Fitting a helical minibinder to a Burkholderiales NIPSNAP protein

A surface that mixes oily and charged groups poses two problems for a binder, which must cover the nonpolar side chains while leaving the charges either paired or exposed to water. The site studied here, on a NIPSNAP protein from Burkholderiales, is of this kind, with aromatic and aliphatic residues lying among arginines, lysines and aspartates. All structures and outcomes below are computed rather than measured, with binding judged from the predicted interfaces.

The target sequence is: MAIYELRTYSVVVGKMGEVTELYKSLGWPALAKHPQKLVGYFTGDIGAINEIIHLWKFDDDADRRSFWNGVFGDDQFMAFAKQLRPLLKHQENKLMLAAPWGPHP

The starting minibinder, of 89 residues, is: MSSEELREAREELREYAEIKREVEERMPPREAREYERMSREVEAEALGPRARRRYRAIVYAAAFGGGGMSEREAIRDLRELLRELRRER

Backbone model:
């Protein structure tokens, strides 16, 4: 059964520009080398504006664990992660299943 | 491994200690104690670059919510790594 992971990173006030550049220059190039599990990346617009929000879809929990182990074992990604971490104020992760109603990705 | 390589390896592992503490603060006391014990044992033995990379992956995955996916997953991954390190002794 497919599982979804929603990640919400709250960025330190004033750091969205720096975080954006880190994702463009280091983060995404590193992530793009790994299997395509990403549904989408989003940034806050109205409400909590200093946020990076991203949704992932995995075939099962083994697929999810394998994917993240690969990503966090990647030296290129880790160079990005070390720079990103002090720019984040808070992080939330949520594992979800598709609702038994309506469309899902 | 030279004495210089050992000092560099241990310095690298200490860098991860701050991130480890952040993960521990999110755990119930019993799980936090087990996580701390397992991570200290791994740190004492994970002196090669491959072992350090695996330890780093576990610690950072937990910190970015990967291990926070399940506190039990982080502890389980540390146990497995420790078993592998001890088998190689």
């Amino acid at each position: 059964m497919a599982i979804y992971e929603l990640r919400t990173y709250s960025v330190v006030v004033g750091k969205m520009g720096e975080v954006t550049e880190l994702y463009k220059s280091l983060g995404w190039p590193a992530l793009a080398k790994h299997p395509q599990k990403l549904v989408g990346y989003f940034t806050g617009d109205i409400g909590a504006i200093n946020e990076i929000i991203h949704l992932w879809k995995f075939d099962d929990d083994a697929d999810r664990r394998s994917f993240w182990n690969g990503v966090f074992g990647d030296d290129q990604f880790m160079a990005f992660a070390k720079q990103l971490r002090p720019l984040l104020k808070h992080q939330e992760n949520k594992l979800m299943l598709a609702a038994p109603w309506g469309p899902h990705p | 491994m030279s004495s210089e390589e050992l000092r560099e390896a241990r310095e690298e592992l200490r860098e991860y200690a701050e991130i480890k503490r952040e993960v521990e603060e999110r755990m119930p006391p019993r799980e936090a104690r087990e996580y701390e014990r397992m991570s200290r044992e791994v740190e004492a033995e994970a002196l090669g670059p491959r072992a350090r990379r695996r330890y780093r992956a576990i610690v950072y995955a937990a910190a970015f919510g990967g291990g926070g996916m399940s506190e039990r997953e982080a502890i389980r991954d540390l146990r497995e790594l420790l078993r592998e390190l001890r088998r190689e002794r």

The binder meets the target through its first, third and fourth helices. Each design alters the best binder so far, called the reference, and is compared with it.

The binder with E to Q at position 73 is predicted to bind far less avidly than the reference. On helix 4, E73 forms a salt bridge with target R64 and lies against target R65, although the target's acidic D61 is close by. Glutamine has a similar shape but no charge, which suggests that the charge matters. The variant cannot be placed reliably on the target, and E73 stays.

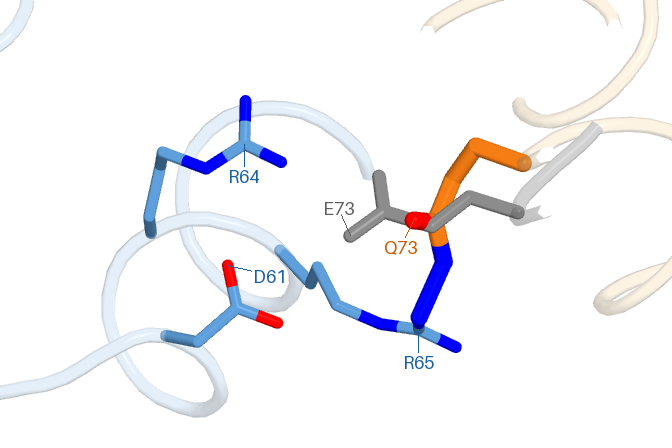
E to Q at position 73 beside target D61, R64 and R65, with the old side chain in gray, the new one in orange and target residues in blue. The close-ups each come from a single predicted structure, whose polar contacts are dashed; the text counts only contacts that most of the models share.

Changing K to R at position 20 and A to V at position 57 is expected to improve binding greatly. Position 20, on helix 1, makes no lasting contact in either form. On helix 3, valine keeps alanine's contact with target F72 and also reaches N69, while new hydrogen bonds join binder R53 to the backbone of target G73, and binder G66 and S70 to target N93. Fuller packing by valine is plausible, though neither change is tested alone. Both enter the reference.

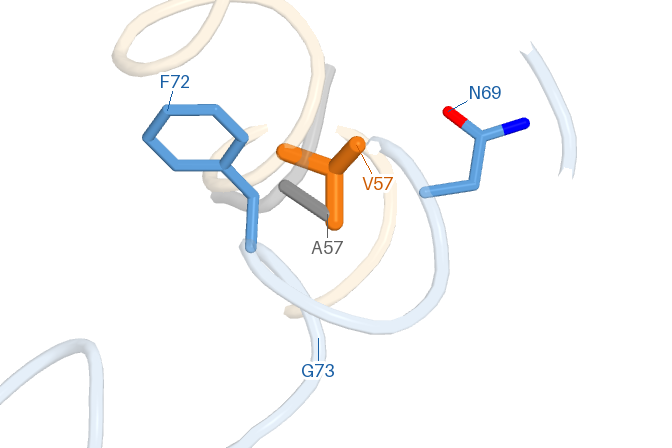
A to V at position 57, with target N69, F72 and G73.

Once F to W at position 64 and M to V at position 69 are made, the modelled binder holds the target far more loosely. On helix 3, F64 sits in a pocket of target Y9, F72, A81, L84, R85 and L88. Tryptophan gains backbone hydrogen bonds but loses Y9 and L88. On helix 4, valine gives up methionine's contact with target L95 and only grazes target R64. Either loss could be responsible, and the pair is dropped.

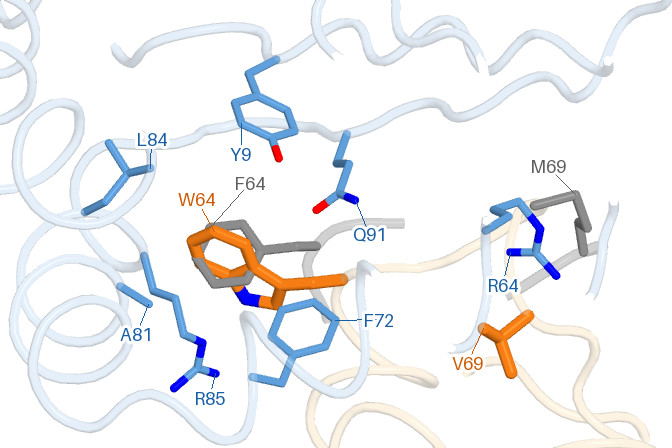
F to W at position 64 and M to V at position 69, with target residues including Y9, R64, F72 and R85.

Predicted affinity after E to V at position 22 and Y to N at position 60 is greatly reduced. Valine on helix 1 cannot keep the salt bridge to target R85. Asparagine on helix 3 still touches target F72 and M78, and bonds to the F72 backbone, but falls short of K82. Binder R53 also loses its polar contacts. The cost may be shared among these losses, and the reference stands.

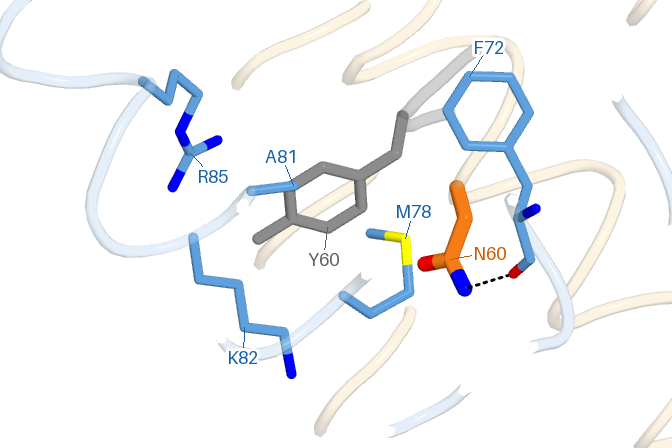
Y to N at position 60, with target F72, M78, A81, K82 and R85.

Versus the reference, the design with E to Y at position 15 and R to H at position 53 is predicted to be much the weaker binder. Tyrosine on helix 1 rests against target K82, which glutamate only brushes. Histidine on helix 3 touches target G73 but lacks arginine's hydrogen bond to that backbone and its salt bridge with target D75. A shorter, mostly neutral side chain may suit this spot poorly, although position 15 could also contribute. Neither change is kept.

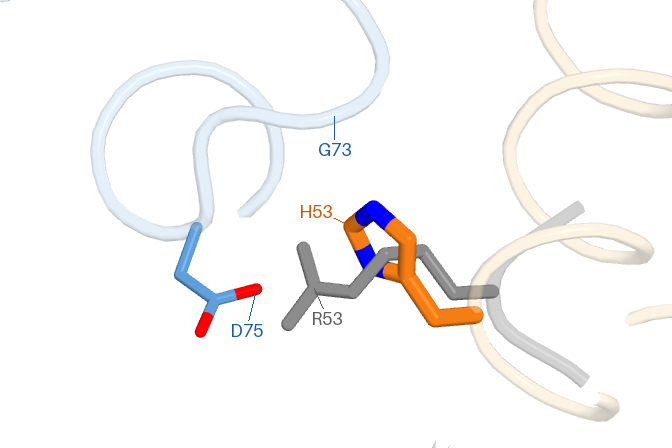
R to H at position 53, with target G73 and D75.

When A to D at position 63 and F to L at position 64 are introduced, computed binding is greatly weakened. Aspartate on helix 3 turns a glancing contact with target R85 into a salt bridge. Leucine, however, packs only against target F72, and the new ion pair apparently cannot offset an underfilled pocket. Both changes are discarded.

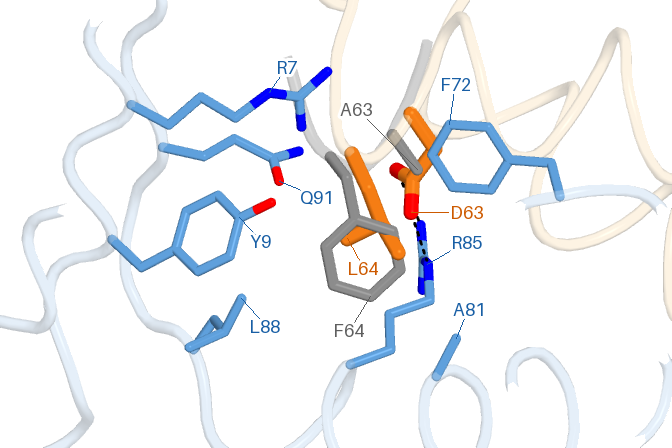
A to D at position 63 and F to L at position 64, with target residues including Y9, F72, R85 and Q91.

The binder with E to N at position 15 should, by prediction, bind far less avidly than the reference. Glutamate only skims target K82, and asparagine has no stable partner. Binder G66 and S70 lose their hydrogen bonds to target N93, but the local contacts do not explain so large an effect. E15 is retained.

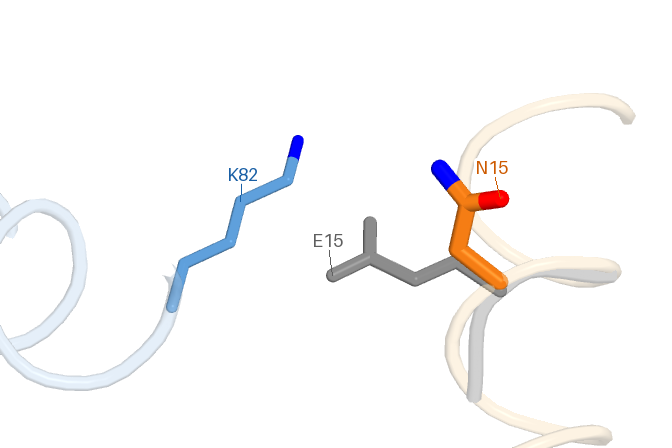
E to N at position 15, with target K82.

Changing R to Q at position 56 is expected to leave binding about as it is. This helix 3 residue trades a salt bridge with target D75 for a hydrogen bond to the backbone of target F72, and stays against target M78. The exchange may be affordable because binder R53 still pairs with D75. With no clear gain, the reference keeps R56.

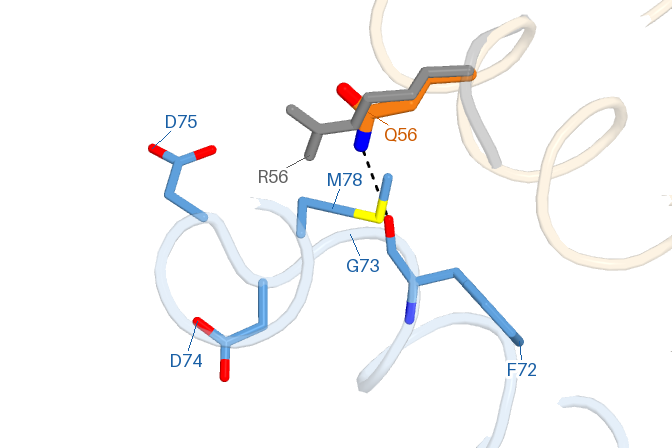
R to Q at position 56, with target F72, G73, D74, D75 and M78.

With F to V at position 64 in place, the binder is predicted to hold the target far more loosely. Valine keeps the backbone hydrogen bond to target R7 and adds one to N93, but packs only against target F72 and Q91. Binder R53 also loses its polar contacts. This single change suggests that backbone bonds cannot replace a ring that fills the pocket, and F64 stays.

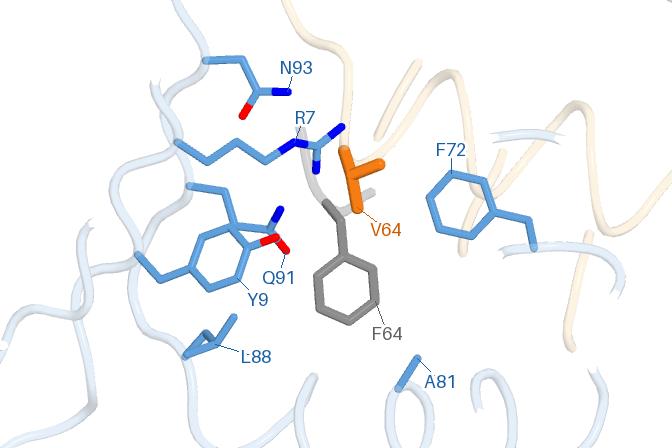
F to V at position 64, with target R7, Y9, F72, A81, L88, Q91 and N93.

Computed affinity after Y to A at position 60 and A to L at position 61 falls sharply. Leucine on helix 3 adds target W68 to the existing contact with F72. Alanine at position 60 no longer reaches target K82, and binder F64 loses target Y9, L84 and L88. The tyrosine may help to seat F64, or the leucine may displace it. The reference is unchanged.

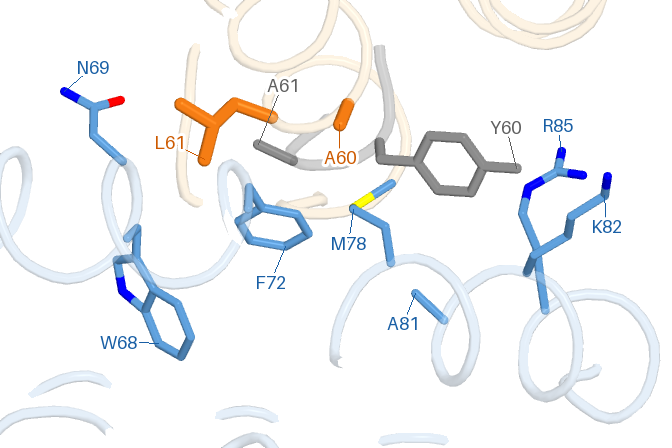
Y to A at position 60 and A to L at position 61, with target residues including W68, F72, M78 and K82.

Against the reference, the design with A to I at position 61 is predicted to be the stronger binder. Alanine touches only target F72, whereas isoleucine also reaches target W68 and N69, with no contact lost elsewhere. The branched side chain probably fills spare room beside the two aromatic rings. This design becomes the reference.

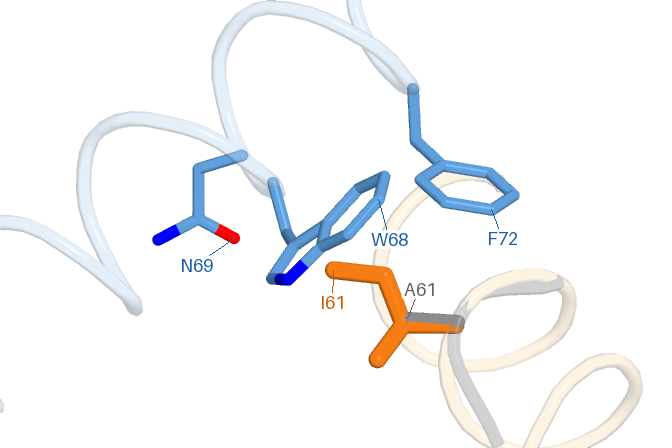
A to I at position 61, with target W68, N69 and F72.

When F to L at position 64 and E to F at position 73 are introduced, modelled binding is much weakened. Leucine lies against target W68 and F72, leaving most of the pocket and the backbone bond to target R7. Phenylalanine at position 73 touches target R65 but forfeits the salt bridges to target R64 and R65. Both changes plausibly cost something, and neither is carried forward.

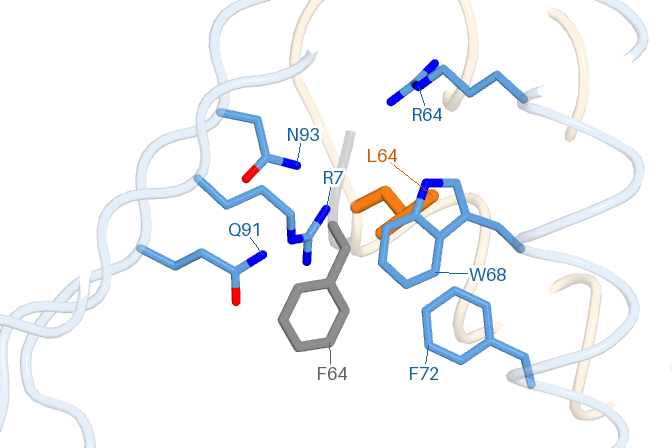
F to L at position 64, with the old binder laid onto the new pose, near target R7, R64, W68, F72, Q91 and N93.

The binder with Y to L at position 60 and F to Y at position 64 is expected to bind far less avidly. In the reference, Y60 spans target F72, M78, A81 and K82, next to the pocket that binder F64 occupies. Removing one ring and adding a hydroxyl to the other might disturb both sites, but no dependable model of the complex emerges to show this. The pair is set aside.

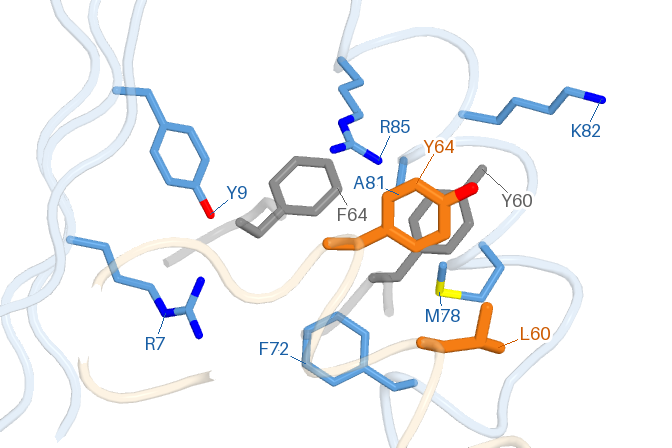
Y to L at position 60 and F to Y at position 64, with target residues including Y9, F72, M78 and K82.

Changing E to W at position 73 is expected to weaken binding greatly. Tryptophan lies against target D61 and R65, but the salt bridges to target R64 and R65 disappear, as do the bonds from binder G66 and S70 to target N93. As with glutamine and phenylalanine, the missing negative charge is a likely cause. E73 remains.

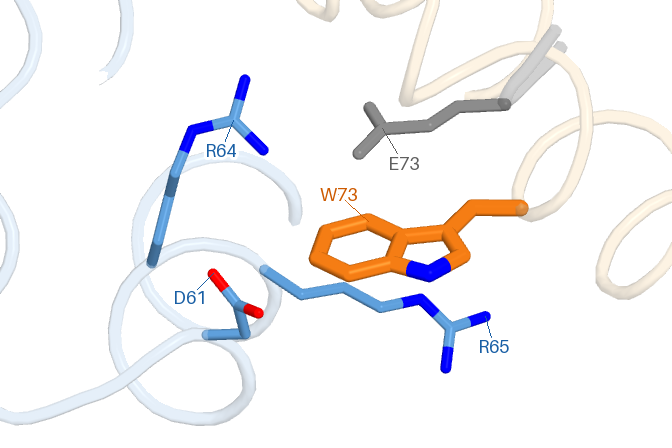
E to W at position 73, with target D61, R64 and R65.

Once A to G at position 63 and F to Y at position 64 are made, predicted binding is far looser. Binder A63 only brushes target R85 and Q91, but glycine tends to destabilize helices, and a tyrosine hydroxyl may fit poorly where F64 packs. These remain conjectures, since the variant finds no reliable position on the target. Neither change is kept.

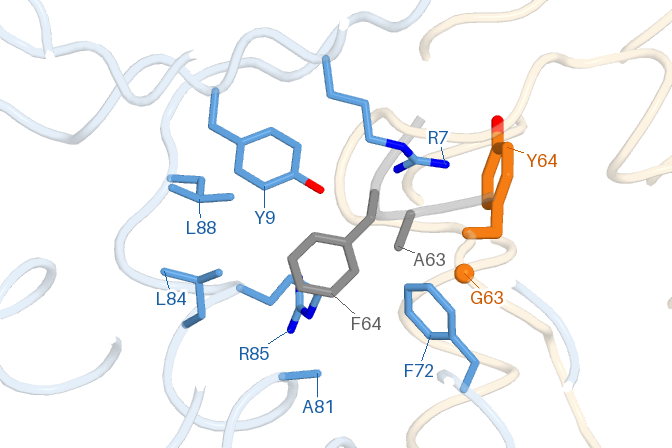
A to G at position 63 and F to Y at position 64, with the variant laid onto the earlier design's pose, near target residues including Y9, F72, L84 and L88.

Predicted affinity after M to L at position 69 and R to F at position 76 is improved. On helix 4, leucine lies against target N93 and L95 just as methionine does. Phenylalanine makes no lasting contact, but replacing R76 removes a positive charge near target R65, against which binder E73 now packs. Relief of repulsion is a reasonable inference, although the two changes are not separated. Both are carried forward.

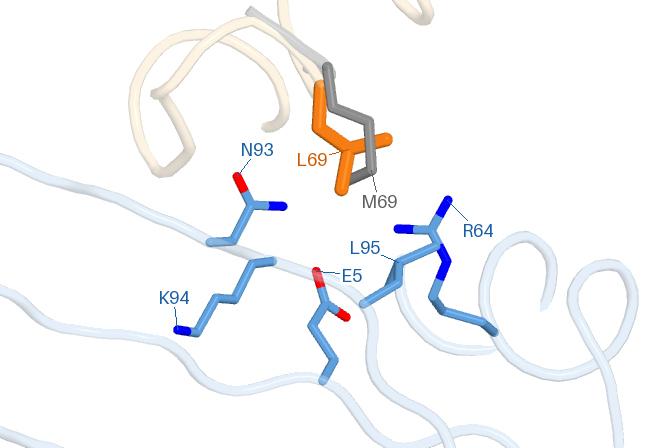
M to L at position 69, with target E5, R64, N93, K94 and L95.

The best design overall therefore carries R20, V57, I61, L69 and F76. Its interface is modelled with confidence, and it is predicted to bind far better than the starting binder.

Its sequence is: MSSEELREAREELREYAEIRREVEERMPPREAREYERMSREVEAEALGPRARRRYRVIVYIAAFGGGGLSEREAIFDLRELLRELRRER

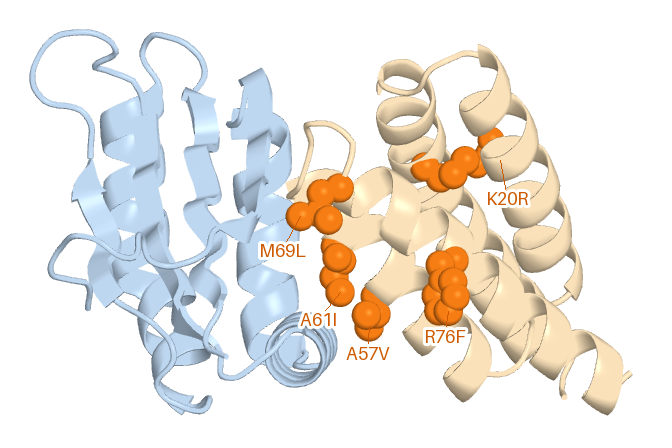
The whole final complex, with the target in pale blue, the binder in pale orange and the side chains that differ from the start as orange spheres.

Taken together, the predictions favor an interface centred on helix 3. They prefer phenylalanine at binder position 64, in the pocket of target Y9, F72, A81, L84, R85 and L88. Designs with smaller, larger or hydroxylated replacements all fare much worse, though only valine is tested alone. Around target F72, the favored designs keep tyrosine at position 60 and place branched nonpolar side chains at positions 57 and 61, with the clearest evidence for I61. A nonpolar side chain at position 69 covers target L95.

Around this core, the predictions favor complementary charges. Binder E73 and D77 face target R64 and R65, binder E22 pairs with target R85, and binder R53 reaches target D75, while position 56 tolerates glutamine. Binder E15 is also preferred, for reasons the contacts leave unclear. The changes to avoid are neutralizing position 73, giving up pocket packing for extra polar bonds and, more tentatively, placing a positive charge beside target R65.